The target is an OmpR/PhoB-type domain-containing protein from Rheinheimera.

Target sequence: MMSTDETDSHAGAQLSQKAYLLVSLLEQQVQKSDIPTELYHRLSAQIGELNTVLGDLRQHIKQLSPKPADTEVTTPPPLLQLHEHNFTLCSPQQAVKLTRLEFRLHATLAKRPKHIFSRSQLIDNAYADLTDISERTIDCHIRKLRSKHRQLYPDLRFIHTLYGVGYYYAEPELPTLQK

Starting minibinder sequence: SKEETKKIINILDELIKILWDIIMFAASKGVSKKILKRFARRLRKKFVRLSDKYPEFRKTKNFKRFMREYKKFMKSN

The two are predicted to dock like this:
């Protein structure tokens, strides 16, 4: 029996998010295992294929939703806009400057919304040309980036933590100003 | 270690359950059975291969349930 409290989009999003979390946790646990390198690569490939299956299936579910095309055509502009030429992050009323590293981290996360990046994946995708970045450095930069987000929107969160797994970007629903 | 292997098996057990729930959710949203049977076959193949490396996974509740439900689903029209 599916969840009794589901709405169609909410239930699908929760299931997908939980599946991505579990795939990430599986990959992490296999990496911690003391197994031969050849076996690790085969397991990692099979785990990656589960992500591919999940992504393909999500695409078919989205094709059946009446809202993706309308959302793309009629969606409001993003709450945050990133400007590469001057390393700024903007709301409609304000702008904040980002360091080069904060810019790269935000861009990496925002390019694939709702995709969970591990710390090592963030290093590989955001800082590929900087080989001495530690995973602890990622946590520090996330904290700094969240502070910059709060300067623009004190009550909204854009970067989300899945404990023990990593981080993902998701633009929040705007709070209703009525009532 | 045995504790790490147990954690992996617990994760696999939950994952196989959730992925099957997603297939059933997709069916409820009108994704065709032809498409869903293809995904189910891909999932079965991957979980069987993972169970070869972690044999205790085959004994779990959700692995056994998945295999029963897969068989029924693949026979349905």
């Amino acid at each position: 029996m599916m969840s009794t409290d589901e709405t169609d989009s909410h239930a699908g999003a929760q299931l997908s998010q939980k599946a991505y979390l579990l795939v990430s946790l599986l990959e992490q646990q296999v990496q911690k295992s003391d197994i031969p390198t050849e076996l690790y690569h085969r397991l990692s490939a099979q785990i990656g294929e589960l992500n591919t299956v999940l992504g393909d299936l999500r695409q078919h579910i989205k094709q059946l939703s009446p809202k993706p095309a309308d959302t793309e055509v009629t969606t409001p502009p993003p709450l945050l806009q990133l400007h590469e030429h001057n390393f700024t992050l903007c709301s409609p009323q304000q702008a904040v400057k980002l360091t080069r590293l904060e810019f790269r981290l935000h861009a990496t996360l925002a390019k694939r919304p709702k995709h969970i990046f591990s710390r090592s994946q963030l290093i590989d995708n955001a800082y590929a040309d900087l080989t001495d970045i530690s995973e602890r450095t990622i946590d520090c930069h996330i904290r700094k980036l969240r502070s910059k987000h709060r300067q623009l929107y004190p009550d909204l969160r854009f970067i989300h933590t899945l404990y023990g797994v990593g981080y993902y970007y998701a633009e929040p629903e705007l709070p209703t100003l009525q009532k | 270690s045995k504790e790490e292997t147990k954690k992996i098996i617990n994760i696999l057990d939950e994952l196989i359950k959730i992925l099957w729930d997603i297939i059933m959710f997709a069916a409820s949203k009108g994704v065709s059975k032809k498409i869903l049977k293809r995904f189910a076959r891909r999932l079965r193949k991957k979980f069987v291969r993972l169970s070869d490396k972690y044999p205790e996974f085959r004994k779990t509740k959700n692995f056994k349930r998945f295999m029963r439900e897969y068989k029924k689903f693949m026979k349905s029209n």

All structures and binding changes described here are computed predictions, not measurements.

## Variant 1: I35Y/R42D

I35Y/R42D is predicted to impair binding, so the starting sequence remains the working design. Originally, in binder helix 2, Ile35 rests against target His60, while Arg42 touches target Val53 and forms a salt bridge with target Asp56. The variant cannot be placed reliably. An aspartate facing Asp56 may be repelled, but neither mutation is tested alone.

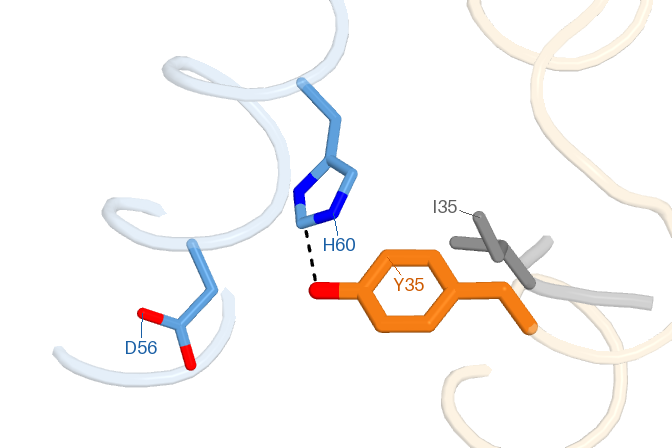
I35Y near target Asp56 and His60, with the old side chain gray, the new one orange and target residues blue. Dashes in these pictures mark polar contacts in a single prediction; the text follows the consensus of the predictions, so the two can differ.

## Variant 2: K46N

K46N is predicted to improve binding greatly and is carried forward. In helix 2, Lys46 contacts target Leu50 and pairs with target Glu49. Asparagine keeps the Leu50 contact and hydrogen-bonds to the backbone of target Gln46. Binder Arg42 takes over the Glu49 salt bridge, while binder Arg49 loses contact with Gln46. The shorter amide may help by adding a backbone anchor while Glu49 remains paired.

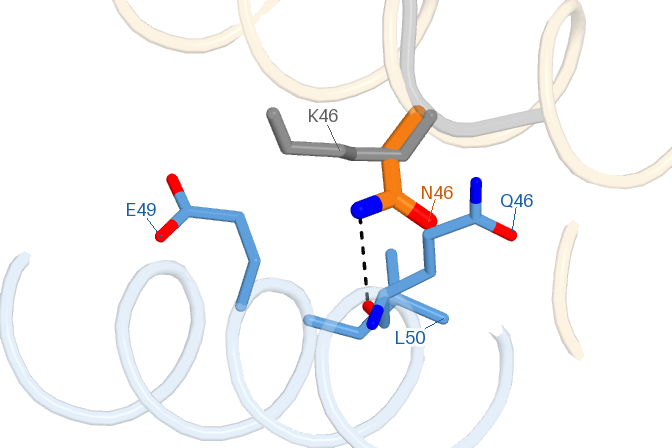
K46N beside target Gln46, Glu49 and Leu50.

## Variant 3: L36M

L36M is predicted to impair binding and is dropped. Leu36, in helix 2, only grazes target Leu57. Methionine packs against it, but binder Val31 loses contact with target Ile61. The longer, more flexible side chain may disturb neighboring packing.

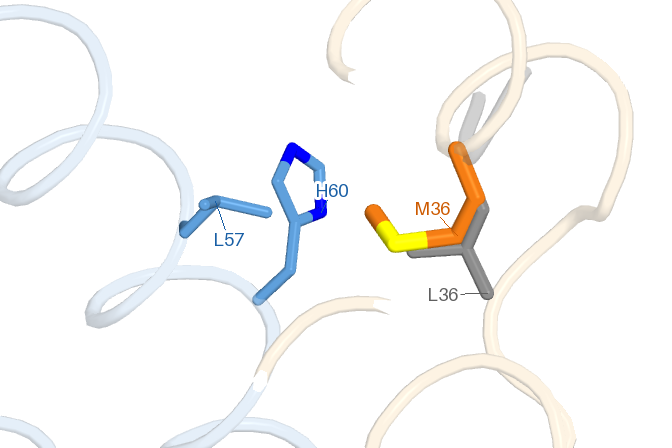
L36M near target Leu57 and His60.

## Variant 4: F39H

With F39H, predicted binding improves greatly, giving a new working design. Phe39, in helix 2, lies against target Val53, Asp56, Leu57 and His60. Histidine retains the Asp56 and Leu57 contacts and adds a hydrogen bond to target Asp124. A smaller, polar side chain plausibly suits this partly acidic site better than a phenyl ring.

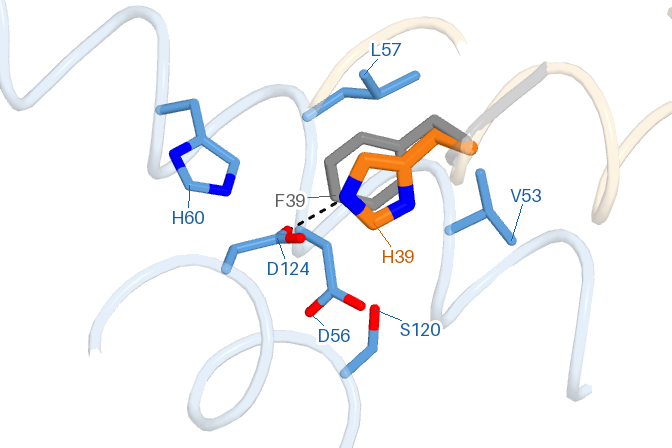
F39H near target Val53, Asp56, Leu57, His60 and Asp124, with the old binder overlaid on the new pose.

## Variant 5: R38K

R38K leaves predicted binding essentially unchanged and is not kept. Arg38, in helix 2, touches target Ile123 and forms a salt bridge with target Asp124. Lysine retains the charge but makes no consistent target contact, suggesting that these interactions contribute little.

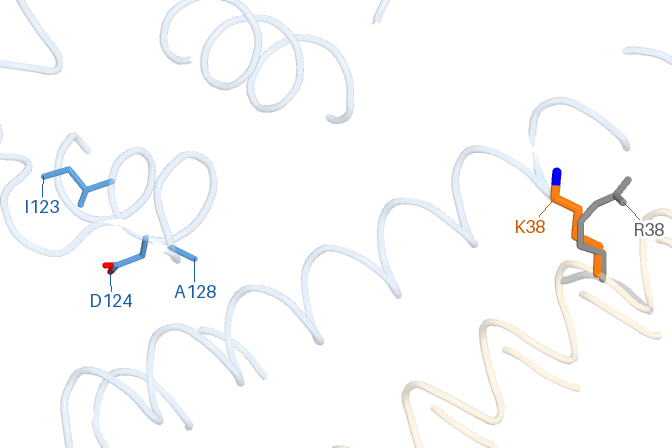
R38K with target Ile123, Asp124 and Ala128.

## Variant 6: F25W

F25W is expected to impair binding, so Phe25 stays. At this helix 1 position, both rings contact target Asp8, Gly12, Leu15 and Ile61. The bulkier indole gains no partner, and the contacts alone do not explain the decline.

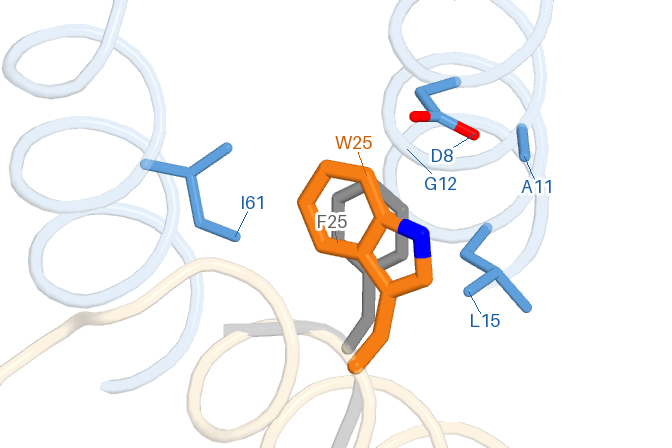
F25W among target Asp8, Ala11, Gly12, Leu15 and Ile61.

## Variant 7: H39Q

Predicted binding is about the same with H39Q, and the working design keeps His39. Glutamine still touches target Leu57 but loses the contact with target Asp56 and the hydrogen bond to target Asp124. That bond therefore seems dispensable, and the earlier gain more likely reflects replacing phenylalanine with a smaller, polar residue.

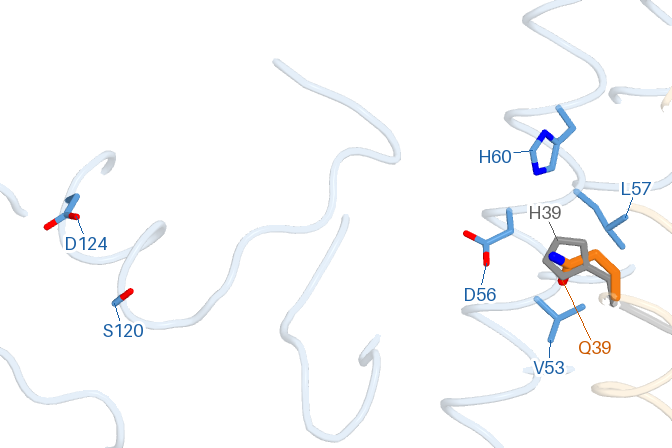
H39Q near target Asp56, Leu57 and Asp124.

## Variant 8: I23Q

I23Q is predicted to impair binding and is set aside. Ile23, in helix 1, packs against target Leu57, which glutamine scarcely reaches. A polar amide is probably a poor replacement for a branched hydrocarbon beside this leucine.

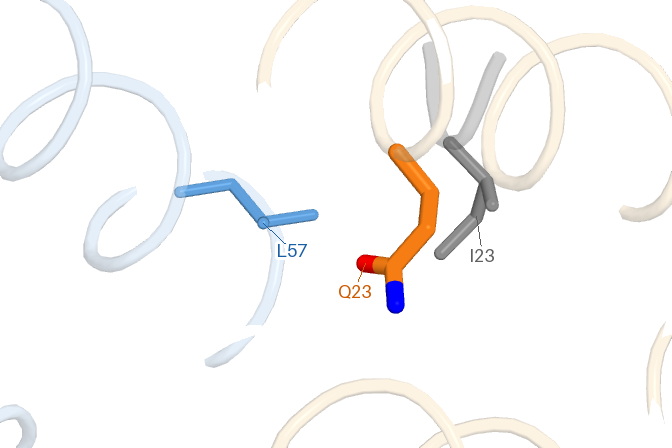
I23Q beside target Leu57.

## Variant 9: K34Q

K34Q has no appreciable effect on predicted binding and is not adopted. Lys34, in helix 2, touches target Ala128 and hydrogen-bonds to its backbone, whereas glutamine only brushes target Ala128 and Asp129. As with R38K, contact with this stretch of the target appears to matter little.

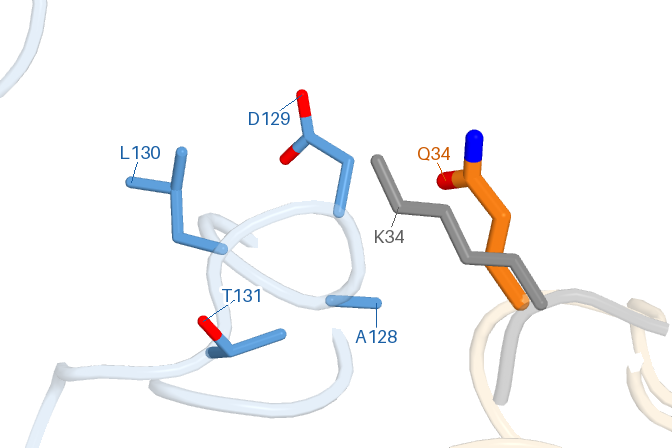
K34Q with target Ala128, Asp129, Leu130 and Thr131.

## Variant 10: R42Y

R42Y is predicted to impair binding severely and is discarded. Binder Arg42 forms salt bridges with target Glu49 and Asp56, rests on target Val53 and hydrogen-bonds to target Ser120. With tyrosine, the binder's placement becomes uncertain. A neutral ring cannot pair with the two carboxylates, which probably accounts for the loss.

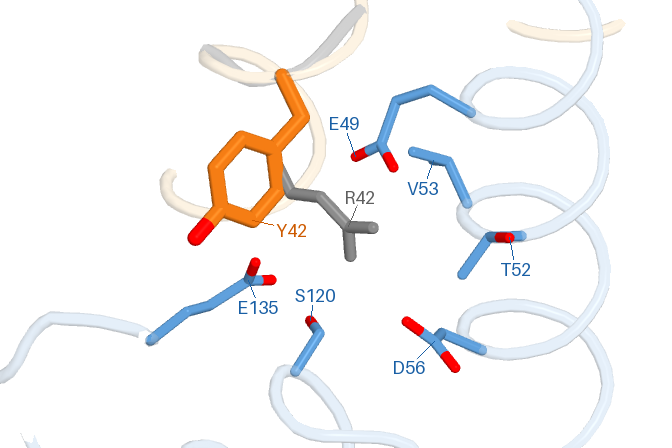
R42Y near target Glu49, Val53, Asp56 and Ser120, with the variant overlaid on the earlier design's pose.

## Variant 11: K29Y/V31I

Together, K29Y/V31I strongly impair predicted binding, and neither is kept. Lys29, in helix 1, forms a salt bridge with target Asp8. Tyrosine loses that pairing but touches target Asp8, Ile61, Leu64 and Ser65. In the binder loop, Ile31 adds target Ile61 to valine's contacts with target His60 and Leu64. The extra packing may not make up for the lost charge pair, although the two mutations' effects cannot be separated.

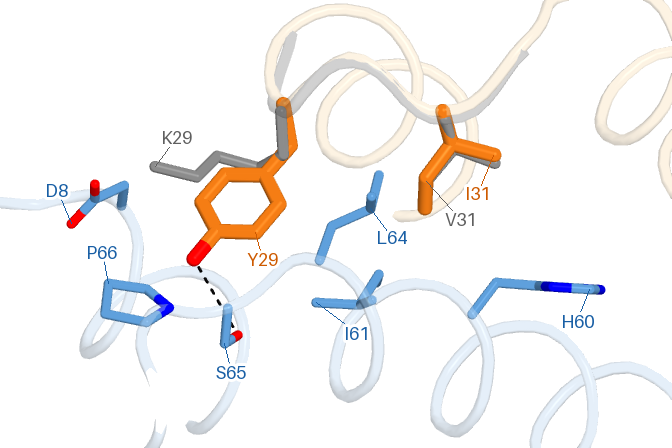
K29Y/V31I near target Asp8, His60, Ile61, Leu64 and Ser65, with the old binder overlaid on the new pose.

## Variant 12: K7H/N46Y

K7H/N46Y is expected to impair binding greatly, leaving the working design as it is. Lys7, in helix 1, makes only marginal contact with target Gln29, whereas binder Asn46 bonds to the target Gln46 backbone and touches target Leu50. No dependable model of the variant complex emerges. Replacing the compact amide with a bulky ring is a plausible cause, though K7H may contribute.

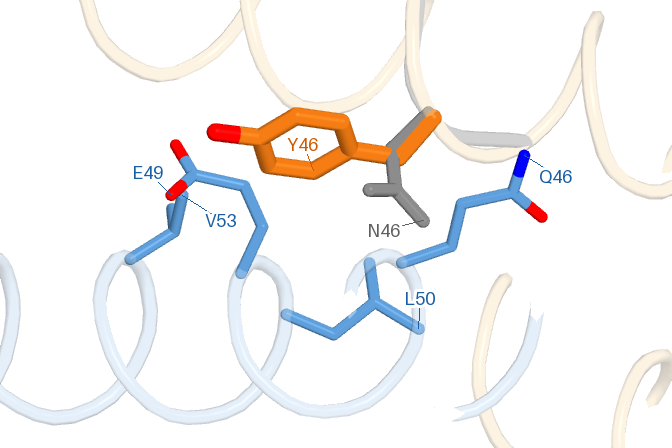
N46Y near target Gln46, Glu49, Leu50 and Val53, with the variant overlaid on the earlier design's pose.

## Variant 13: I8Y/K29H

Predicted binding is sharply impaired by I8Y/K29H, and the pair is dropped. In helix 1, Tyr8 keeps isoleucine's contacts with target Gln29 and Val30, adding hydrogen bonds to the Gln29 backbone and target Ser33. Binder His29 touches target Leu64 and trades lysine's salt bridge with target Asp8 for a hydrogen bond. Binder Phe25 gains target Ala11, while binder Lys53 loses target Leu43. Both variants lacking Lys29 fare poorly, suggesting that its charge matters, but each carries a second mutation.

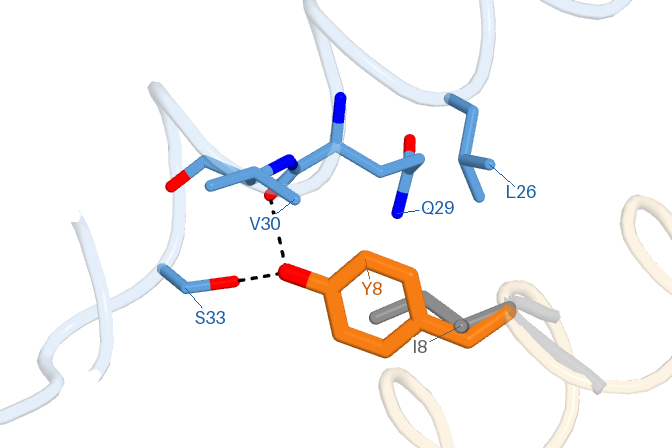
I8Y beside target Leu26, Gln29, Val30 and Ser33.

## Variant 14: L36H/R42E

L36H/R42E is predicted to impair binding heavily and is not retained. Binder His36 grazes target Val53 instead of Leu57. Binder Glu42 loses both of arginine's salt bridges and brings a negative charge close to target Glu49. The binder shifts, and its Ile8, Ile11 and Leu19 lose target Val30, Leu22 and Leu54, respectively. Charge reversal is a likely contributor, consistent with the other replacements of binder Arg42.

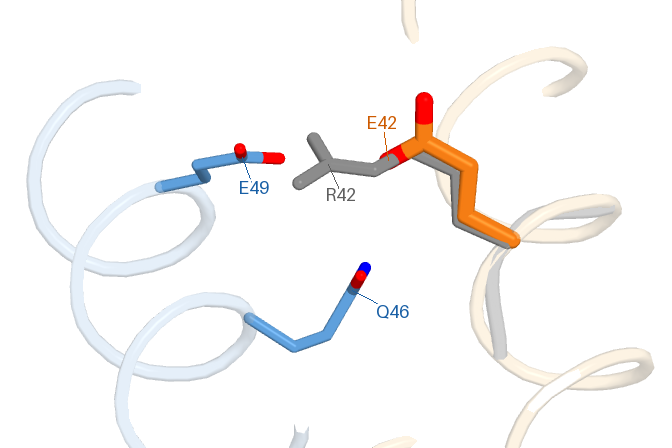
R42E near target Gln46 and Glu49, with the old binder overlaid on the new pose.

## Variant 15: I18A/A26L

I18A/A26L is predicted to improve binding and joins the working design. Both positions lie in helix 1. Ile18 touches target Lys18, Ala19 and Leu22, of which alanine keeps only Ala19. Binder Ala26 reaches only target Ile61, whereas leucine also covers target Leu57 and His60.

Elsewhere, binder Glu4 meets target Ser33 and hydrogen-bonds to the target Asp34 backbone, and binder Phe25 exchanges target Ile61 for Ala11. Binder Ile8 and Val31 lose target Val30 and His60, respectively. Redistributing bulk along the helix may seat it better, but neither mutation can be credited alone.

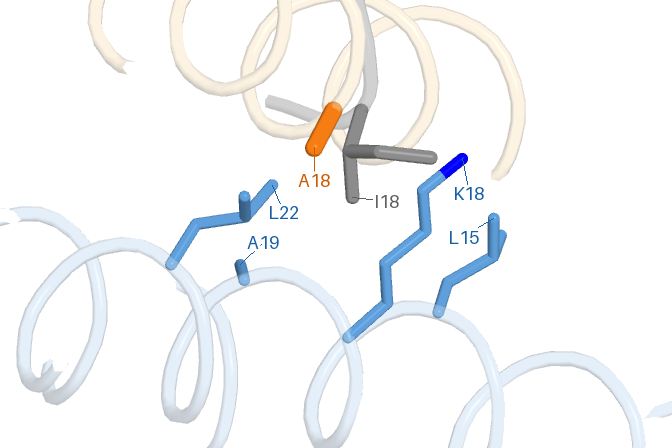
I18A among target Leu15, Lys18, Ala19 and Leu22.

## Variant 16: L36I/Y54W

L36I/Y54W makes little difference to predicted binding and is not carried forward. Binder Ile36 loses leucine's faint contact with target Leu57, and loop residue Trp54 touches target Leu39 where tyrosine touches Leu43. Binder Ser1 gains a backbone hydrogen bond with target Asp34, and binder Ile8 gains target Val30 and Ile35, but binder Leu26 loses Leu57. These changes may offset one another.

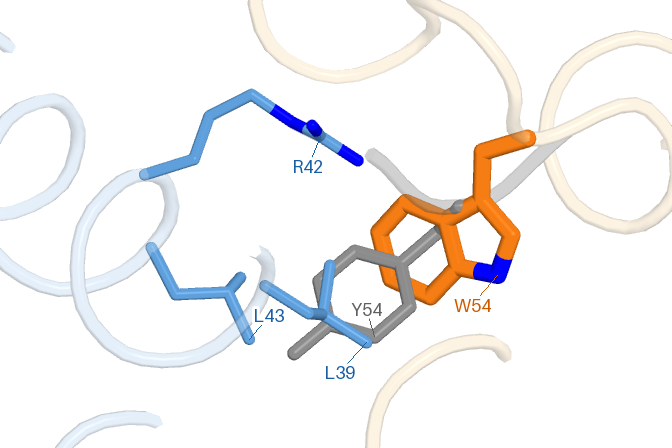
Y54W near target Leu39, Arg42 and Leu43, with the old binder overlaid on the new pose.

## Variant 17: K7S/K53Y

Predicted binding holds roughly steady with K7S/K53Y, so the working design stands. Binder Ser7 touches target Gln29, as lysine does. In helix 2, Lys53 contacts target Leu39 and sits near the like-charged target Arg42, whereas tyrosine packs against both and target Leu43. The contacts do not explain why removing this apparent repulsion brings no net gain.

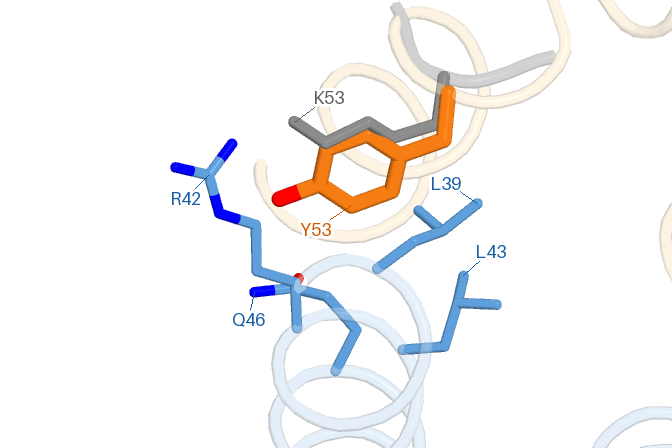
K53Y beside target Leu39, Arg42, Leu43 and Gln46.

## The best design

The best design carries I18A/A26L/F39H/K46N. Together these mutations are predicted to improve binding greatly over the start, and the interface is modelled with confidence.

Final sequence: SKEETKKIINILDELIKALWDIIMFLASKGVSKKILKRHARRLRKNFVRLSDKYPEFRKTKNFKRFMREYKKFMKSN

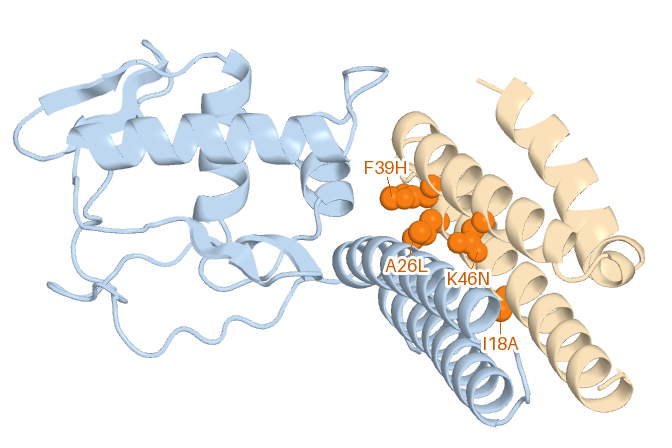
The final complex, with the target pale blue, the binder pale orange and side chains that differ from the start as orange spheres.

## What the target wants

The predictions favor a largely hydrophobic helix 1 face. Binder Ile11, Leu12 and Leu15 cover target Leu22, Val23, Leu25 and Leu26, while binder Ile22, Ile23, Phe25 and Leu26 cover target Leu15, Leu57 and Ile61. On this helix, isoleucine is preferred to glutamine at 23 and phenylalanine to tryptophan at 25, and a small Ala18 is favored in combination with a larger Leu26.

On helix 2, they favor polar residues beside the nonpolar Leu43 and Phe47: histidine or glutamine at 39, arginine at 42 to pair with target Asp56, and asparagine at 46 to reach the target Gln46 backbone. The substitutions at binder positions 34 and 38 are tolerated, as are those at 53 and 54 in the pairs tested.

The predictions argue against acidic residues or tyrosine at binder position 42, methionine at 36 and, less certainly, tyrosine at 46 or loss of the salt bridge between binder Lys29 and target Asp8. Adding contacts with larger side chains does not reliably improve predicted binding.